User: The target is the biotin carboxyl carrier protein of acetyl-CoA carboxylase from an Erysipelotrichia bacterium.

Target sequence: MKIYKIKVNGKYYEVEVSAVDEVVAEIKAETKKVENVVSQGDNVILAPIAGKVLEVKVNVGDMVKKGQTVAIIEAMKLENEIQSAFAGQVSAINIKKGDDVKNKDELIVLK

Starting antibody Fv, each chain numbered sequentially: VH: EVQLEQSGAELMKPGASVKISCKATGYDITLYRMEWIKQRPGHSLEWIGEIDPENGAIYYNEKVKGKVTFTADASSNTAYMQLSSLTSEDSAVYYCARGNKTLSYWGQGTTLTVSS VL: DIELTQSPATLSVTPGDSVSLSCRASQSVDNNLHWYQQKSHESPRLLIKYASILESGIPSRFSGSGSGTDFTLSINSVETEDFGVYFCQQSRSDTITFGGGTKLDIK

A model of the two together, with the target as the first chain:
């Protein structure tokens, strides 16, 4: 019996799979890349899990690329790299080493 | 457009309980914590606590522990706050607000009057 | 709890004046200090986040400064729609707290 981590509509689920079958019918994947939604403001990097901040790897004014690691958080005795979902310039850093953060806390603001 | 619509004003007797709703439109409530704030007439804002509707995690202000209960229903995109054992000190306007450290969107407020 | 003390309690001005509102924290909140406006019979509105970042849609006559314990909200050339109560809020601790407010009145 195997457990899979599946992402559905932006959320991760752990799913137990008891059987897998092949489908001979054509499967139409409706993927419409909906690029953007909204004007903004700032992009905010949220904590994906609760934990303790081990390191902040950026400074105010730094340029950050999408996927770049900006902080490291210890959760459940594991180091978790926090990657930016956005590209942009760091306008605020709301955490420092040693802080405890909750899930969804605003960590870093990009502009 | 993000909106938080709260249930209507309540007139209650001491000792009763009341449940205030906060329905979100324009976003999925499981993406943000929901904050609850109290404001008595002529007073500042008082933070009551928060709920993470995704996993049910709750943090109460210690001053209101035992007075309030938070719940959320992801299927109706609605958060709830229940106040119990009402006294005249519970008379206030109560707000819900979308959280995560800053309070970017606020409900219109629910006026609670507790009168003997 | 981190106490926030706002001064002055009331400020009476004429439209066109420039003003500064003070918020002092009982201990450092780093940059975790936010400003709200509440007009009569309305919900609060976020103006400034993290001491100095202007919220989207807020007029540029509003600005914020400070760090640590001493913070200032500035309004350059007050307009009639700016009258109301202004609150500071900190999010440095797990227990969110608000200042007592500064009422901005027309003179």

All structures and binding outcomes here are computed, not measured.

What happens with VH Leu31Gln, VH Lys101Asn and VL Asn31Gln?

Advisor: They bring a large predicted loss, with no reliable pose. Originally, VH Lys101 rests against target Asp105, VL Asn31 hydrogen-bonds to target Asn94 and the Ile93 backbone, and VH Leu31 only grazes target Lys104. Removing the charge or lengthening the amide could each hurt.

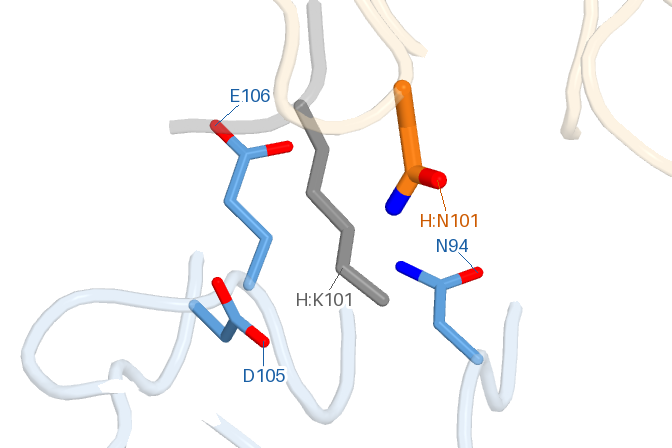
VH Lys101Asn beside target Asn94, Asp105 and Glu106, with the old side chain gray, the new orange and target residues blue. Throughout, dashed lines are the polar contacts of just the one model drawn; the description keeps to bonds found in a majority of the models.

User: What about VL Arg92Lys and Asp94Gly, in CDR-L3?

Advisor: The pair is predicted to stabilize the complex and becomes the incumbent. VL Lys92 keeps arginine's salt bridge to target Asp99. Where aspartate hardly reached target Lys102, the VL Gly94 backbone hydrogen-bonds to it in a shifted pose, perhaps helped by glycine's flexibility.

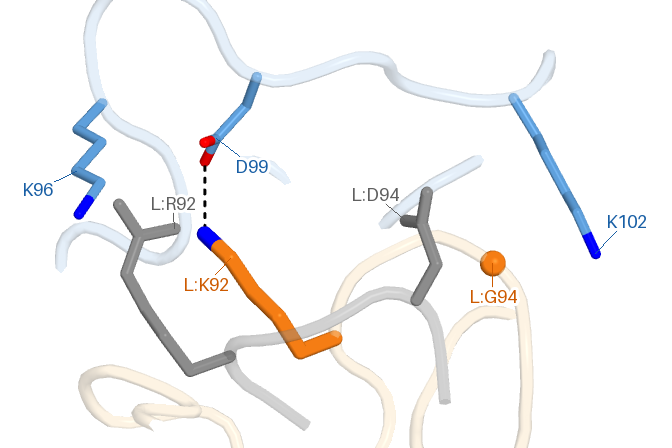
VL Arg92Lys and Asp94Gly with target Lys96, Asp99 and Lys102.

User: And VH Gly99His with VL Asp30Tyr?

Advisor: A large loss is predicted, and no dependable pose emerges. Tyrosine cannot reproduce VL Asp30's salt bridge to target Lys96. VH Gly99 has no lasting target contact, but histidine might crowd CDR-H3.

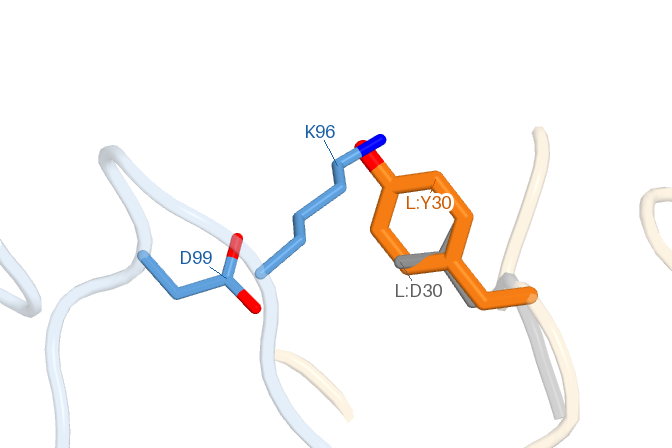
VL Asp30Tyr, overlaid on the earlier pose, with target Lys96 and Asp99.

User: How do VH Lys101Arg and VL Ile53Leu fare?

Advisor: They give a predicted gain, and both carry forward. The pose shifts, and where lysine merely touched target Asp105, VH Arg101 adds a salt bridge and hydrogen-bonds to the target Asn94 backbone, as suits its broad guanidinium group. VL Leu53 adds target Ala92 to isoleucine's contacts with Ser91 and Val109. Either substitution may contribute.

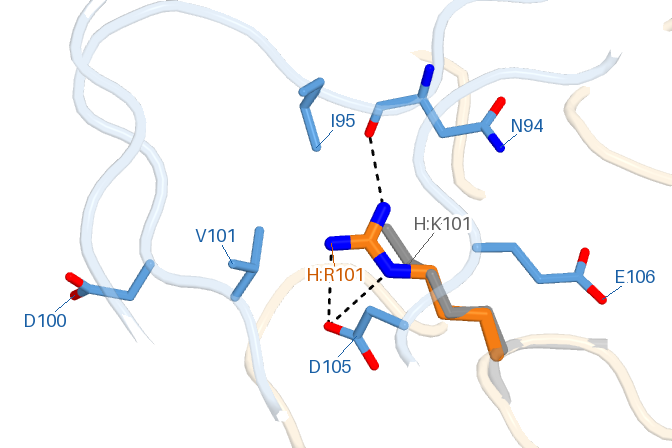
VH Lys101Arg among target residues including Asn94 and Asp105.

User: What follows from VH Arg33Trp and Asn100Arg?

Advisor: These are predicted to destabilize the complex greatly. VH Trp33 retains a hydrogen bond to the target Asn103 backbone but gives up the salt bridge to Asp105. VH Arg100 takes over that bridge, yet sits near positively charged target Lys102 and loses asparagine's bond to the Lys104 backbone. Relocating the charge apparently fails to compensate.

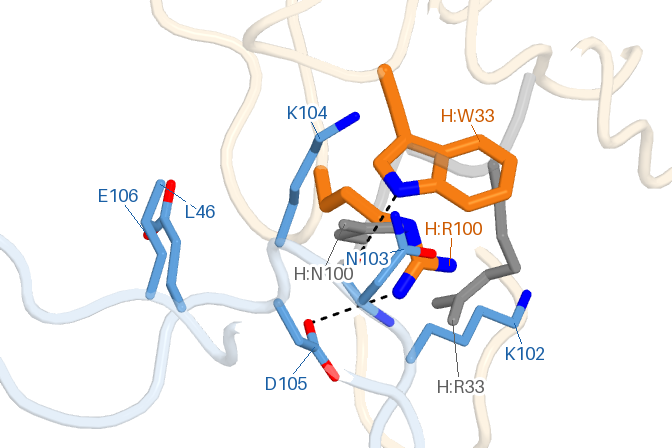
VH Arg33Trp and Asn100Arg around target Lys102, Asn103, Lys104 and Asp105.

User: What about VH Arg101Lys with VL Tyr50Pro?

Advisor: The predicted loss is large, leaving no trustworthy pose. Besides undoing the VH arginine, this removes a CDR-L2 ring that lies against target Asn94, Glu106 and Val109 and hydrogen-bonds to Glu106. Earlier designs tolerate VH Lys101, so proline is the likelier cause.

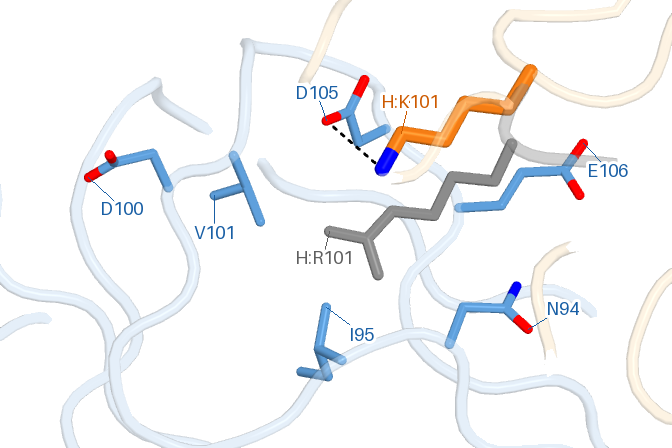
VH Arg101Lys near target Asn94, Asp105 and Glu106.

User: And VH Arg33Glu plus Arg98Gln?

Advisor: Here the model predicts a large loss and cannot place the antibody reliably. Glutamate would put negative charge where VH Arg33 pairs with target Asp105, plausibly causing repulsion. VH Arg98 only brushes target Gln40, though it might support its own loop.

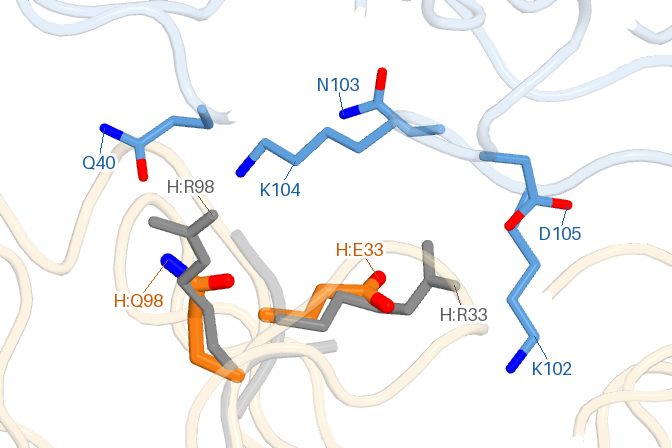
VH Arg33Glu and Arg98Gln, overlaid on the earlier pose, near target Gln40, Lys102 and Asp105.

User: What do VH Asp28Glu and VL Asn32Tyr do?

Advisor: They are predicted to destabilize the complex severely, with the pose left uncertain. VL Asn32 hydrogen-bonds to the target Asn94 backbone, where a bulky ring may not fit. VH Asp28 has no persistent target contact to explain the result.

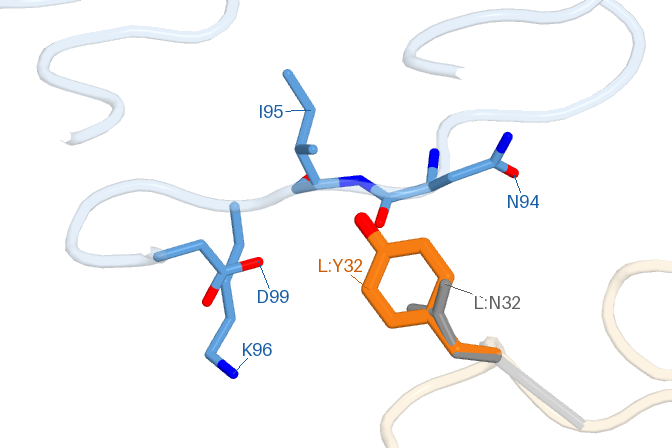
VL Asn32Tyr, overlaid on the earlier pose, near target Asn94 and Lys96.

User: Next, VH Tyr105Glu, VL Asp30Gln and VL Tyr50Phe?

Advisor: This variant shows a large predicted loss. VH Glu105 drops tyrosine's hydrogen bond to target Gln40, and VL Gln30 trades the salt bridge to target Lys96 for a hydrogen bond. VL Phe50 preserves the ring's packing but lacks the hydroxyl that bonds to target Glu106. These polar changes may add up.

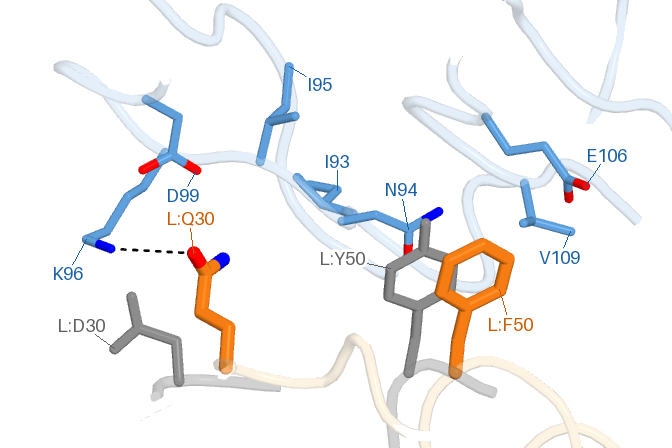
VL Tyr50Phe and Asp30Gln with target Asn94, Lys96, Glu106 and Val109.

User: How about VH Tyr32Pro, VH Tyr59Ser and VL Tyr50Thr?

Advisor: Together they cause a large predicted loss, without a credible pose. Threonine is probably too short to cover target Asn94, Glu106 and Val109 as VL Tyr50 does. Both VH tyrosines only skim the target, although proline could distort CDR-H1.

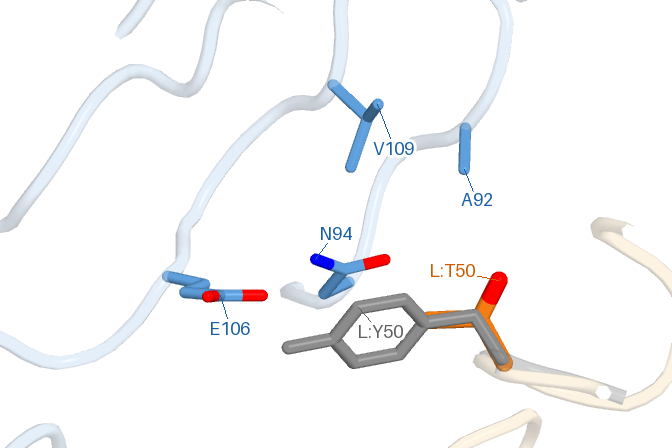
VL Tyr50Thr, overlaid on the earlier pose, with target Ala92, Asn94, Glu106 and Val109.

User: And VH Leu31His, VH Tyr105Gly and VL Tyr50Phe?

Advisor: Again the predicted loss is large, and the pose is unresolved. The tyrosine hydroxyls at VH 105 and VL 50 are gone, though the incumbent hydrogen-bonds from these positions to target Gln40 and Glu106. VH Leu31 makes little contact. Every VL Tyr50 replacement so far accompanies a loss, but none is tested alone.

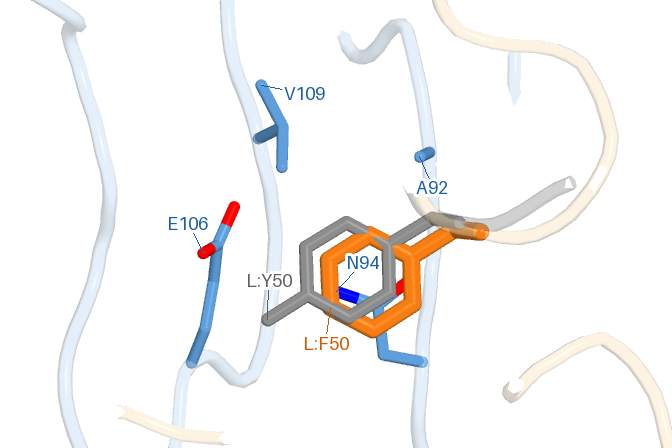
VL Tyr50Phe with target Ala92, Asn94, Glu106 and Val109.

User: What comes of VH Leu31Gln, Arg33His and Glu50Trp?

Advisor: The trio is predicted to destabilize the complex. VH His33 still bonds to the target Asn103 backbone and VH Trp50 leans on target Lys102, but the original salt bridges to Asp105 and Lys102 disappear. VH Gln31 stays peripheral. Packing seems a poor replacement for charge pairing here.

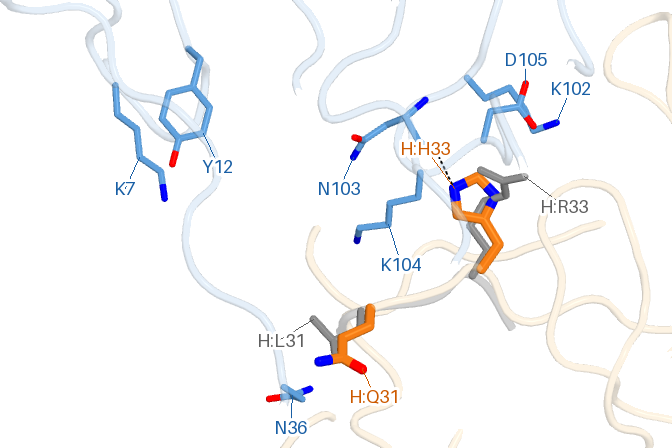
VH Arg33His and Leu31Gln with target residues including Lys102, Asn103, Lys104 and Asp105.

User: What about VH Asp52Glu with Tyr105Trp?

Advisor: That is a predicted loss. VH Glu52 keeps its charge but loses aspartate's packing and salt bridge with target Lys104, suggesting that length matters. VH Trp105 also forfeits the hydrogen bond to target Gln40.

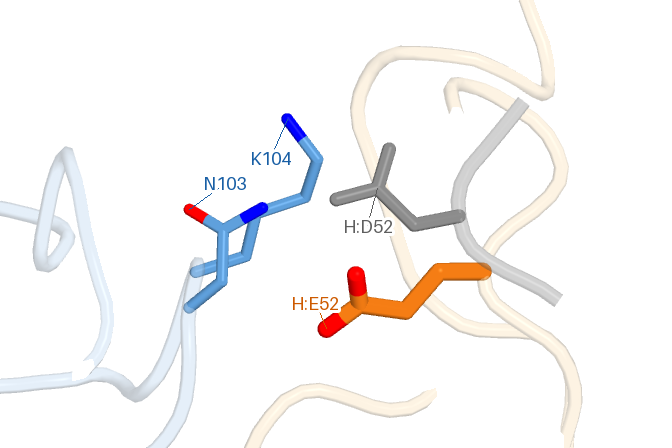
VH Asp52Glu beside target Asn103 and Lys104.

User: And VH Asp28Glu with VL Lys49Asn?

Advisor: A large predicted loss results, with no convincing pose. VL Lys49, a framework residue, forms a salt bridge with target Asp42 that short, neutral asparagine cannot make. VH Asp28Glu appears in an earlier losing variant too, so it cannot be cleared.

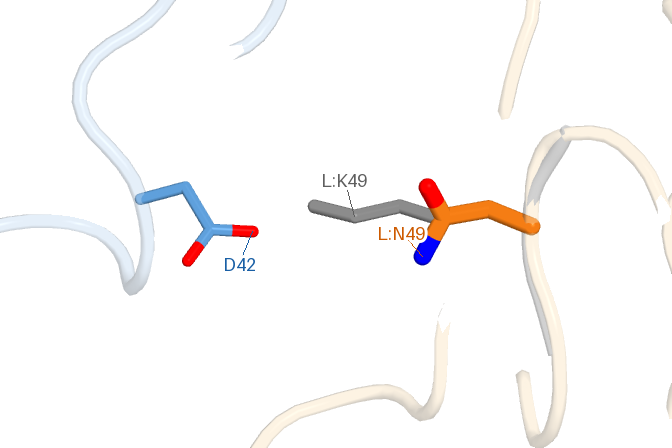
VL Lys49Asn, overlaid on the earlier pose, with target Asp42.

User: How do VH Ala57Asp, VH Thr102Arg and VL Ile96Leu compare?

Advisor: They yield a predicted gain and form the new incumbent. Threonine scarcely reaches target Glu106, whereas VH Arg102 lies against it and forms a salt bridge. That is the likeliest explanation, since VH 57 and VL 96 make no steady target contact before or after, but no variant isolates it.

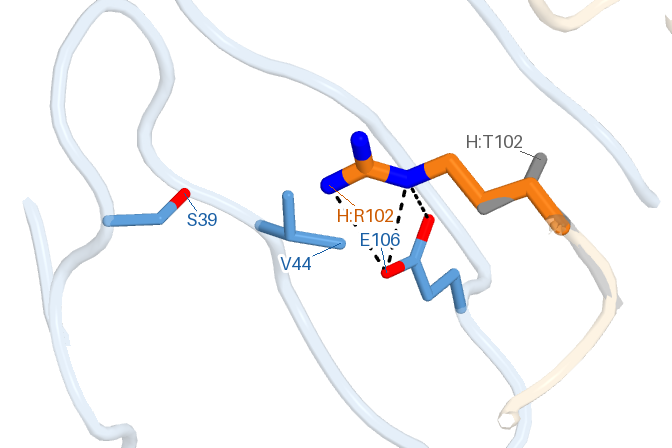
VH Thr102Arg with target Ser39, Val44 and Glu106.

User: What about VH Arg102Lys and VL Leu53Tyr?

Advisor: They are predicted to destabilize the complex substantially. VH Lys102 keeps the salt bridge to target Glu106 but not the packing. VL Tyr53 gains a hydrogen bond to the target Ser91 backbone and leaves target Val109. As the pose shifts, VL Tyr50 also leaves Val109 and VL Lys49 loses target Asp42, perhaps because the new ring is too bulky.

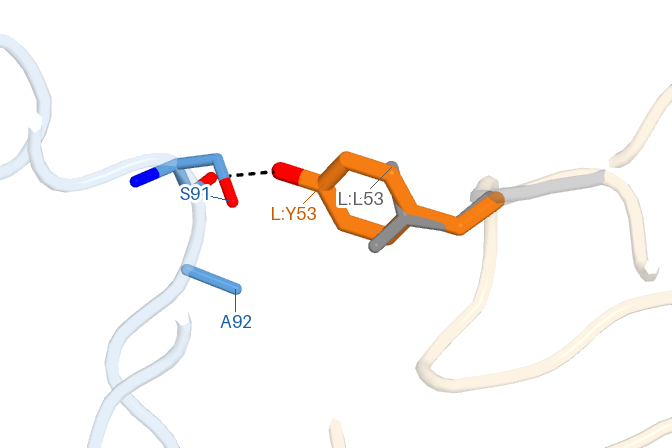
VL Leu53Tyr with target Ser91 and Ala92, the old binder overlaid on the new pose.

User: Which design is best overall, and what does this target want?

Advisor: The incumbent, carrying VH Ala57Asp, Lys101Arg and Thr102Arg with VL Ile53Leu, Arg92Lys, Asp94Gly and Ile96Leu, shows a large predicted gain over the start and a confidently modelled interface.

Final sequence: VH: EVQLEQSGAELMKPGASVKISCKATGYDITLYRMEWIKQRPGHSLEWIGEIDPENGDIYYNEKVKGKVTFTADASSNTAYMQLSSLTSEDSAVYYCARGNRRLSYWGQGTTLTVSS VL: DIELTQSPATLSVTPGDSVSLSCRASQSVDNNLHWYQQKSHESPRLLIKYASLLESGIPSRFSGSGSGTDFTLSINSVETEDFGVYFCQQSKSGTLTFGGGTKLDIK

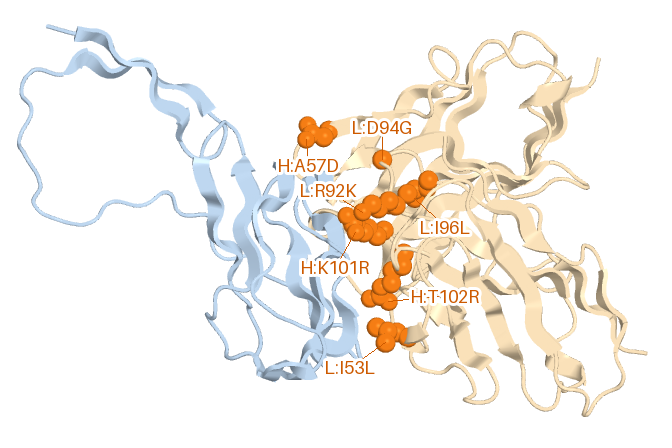
The final complex, with the target pale blue, the binder pale orange and side chains differing from the start as orange spheres.

The predictions favor matching the target's mixed charges. Its Asp105 takes arginines at VH 33 and 101, its Glu106 an arginine at VH 102, and its Asp42 and Asp99 lysines at VL 49 and 92. Its lysines take acids: VH Glu50 for Lys102, VH Asp52 and Glu54 for Lys104, and VL Asp30 for Lys96.

They also favor short amides at VH 100, VL 31 and VL 32 for bonding to the target backbone, glycine at VL 94, and tyrosine at VL 50 with leucine at VL 53 over target Val109. They disfavor removing or reversing paired charges, lengthening VH Asp52, replacing VL Tyr50 or VH Tyr105, and placing rings at VL 30, 32 or 53. Because substitutions always come in groups, each single-position preference remains an inference.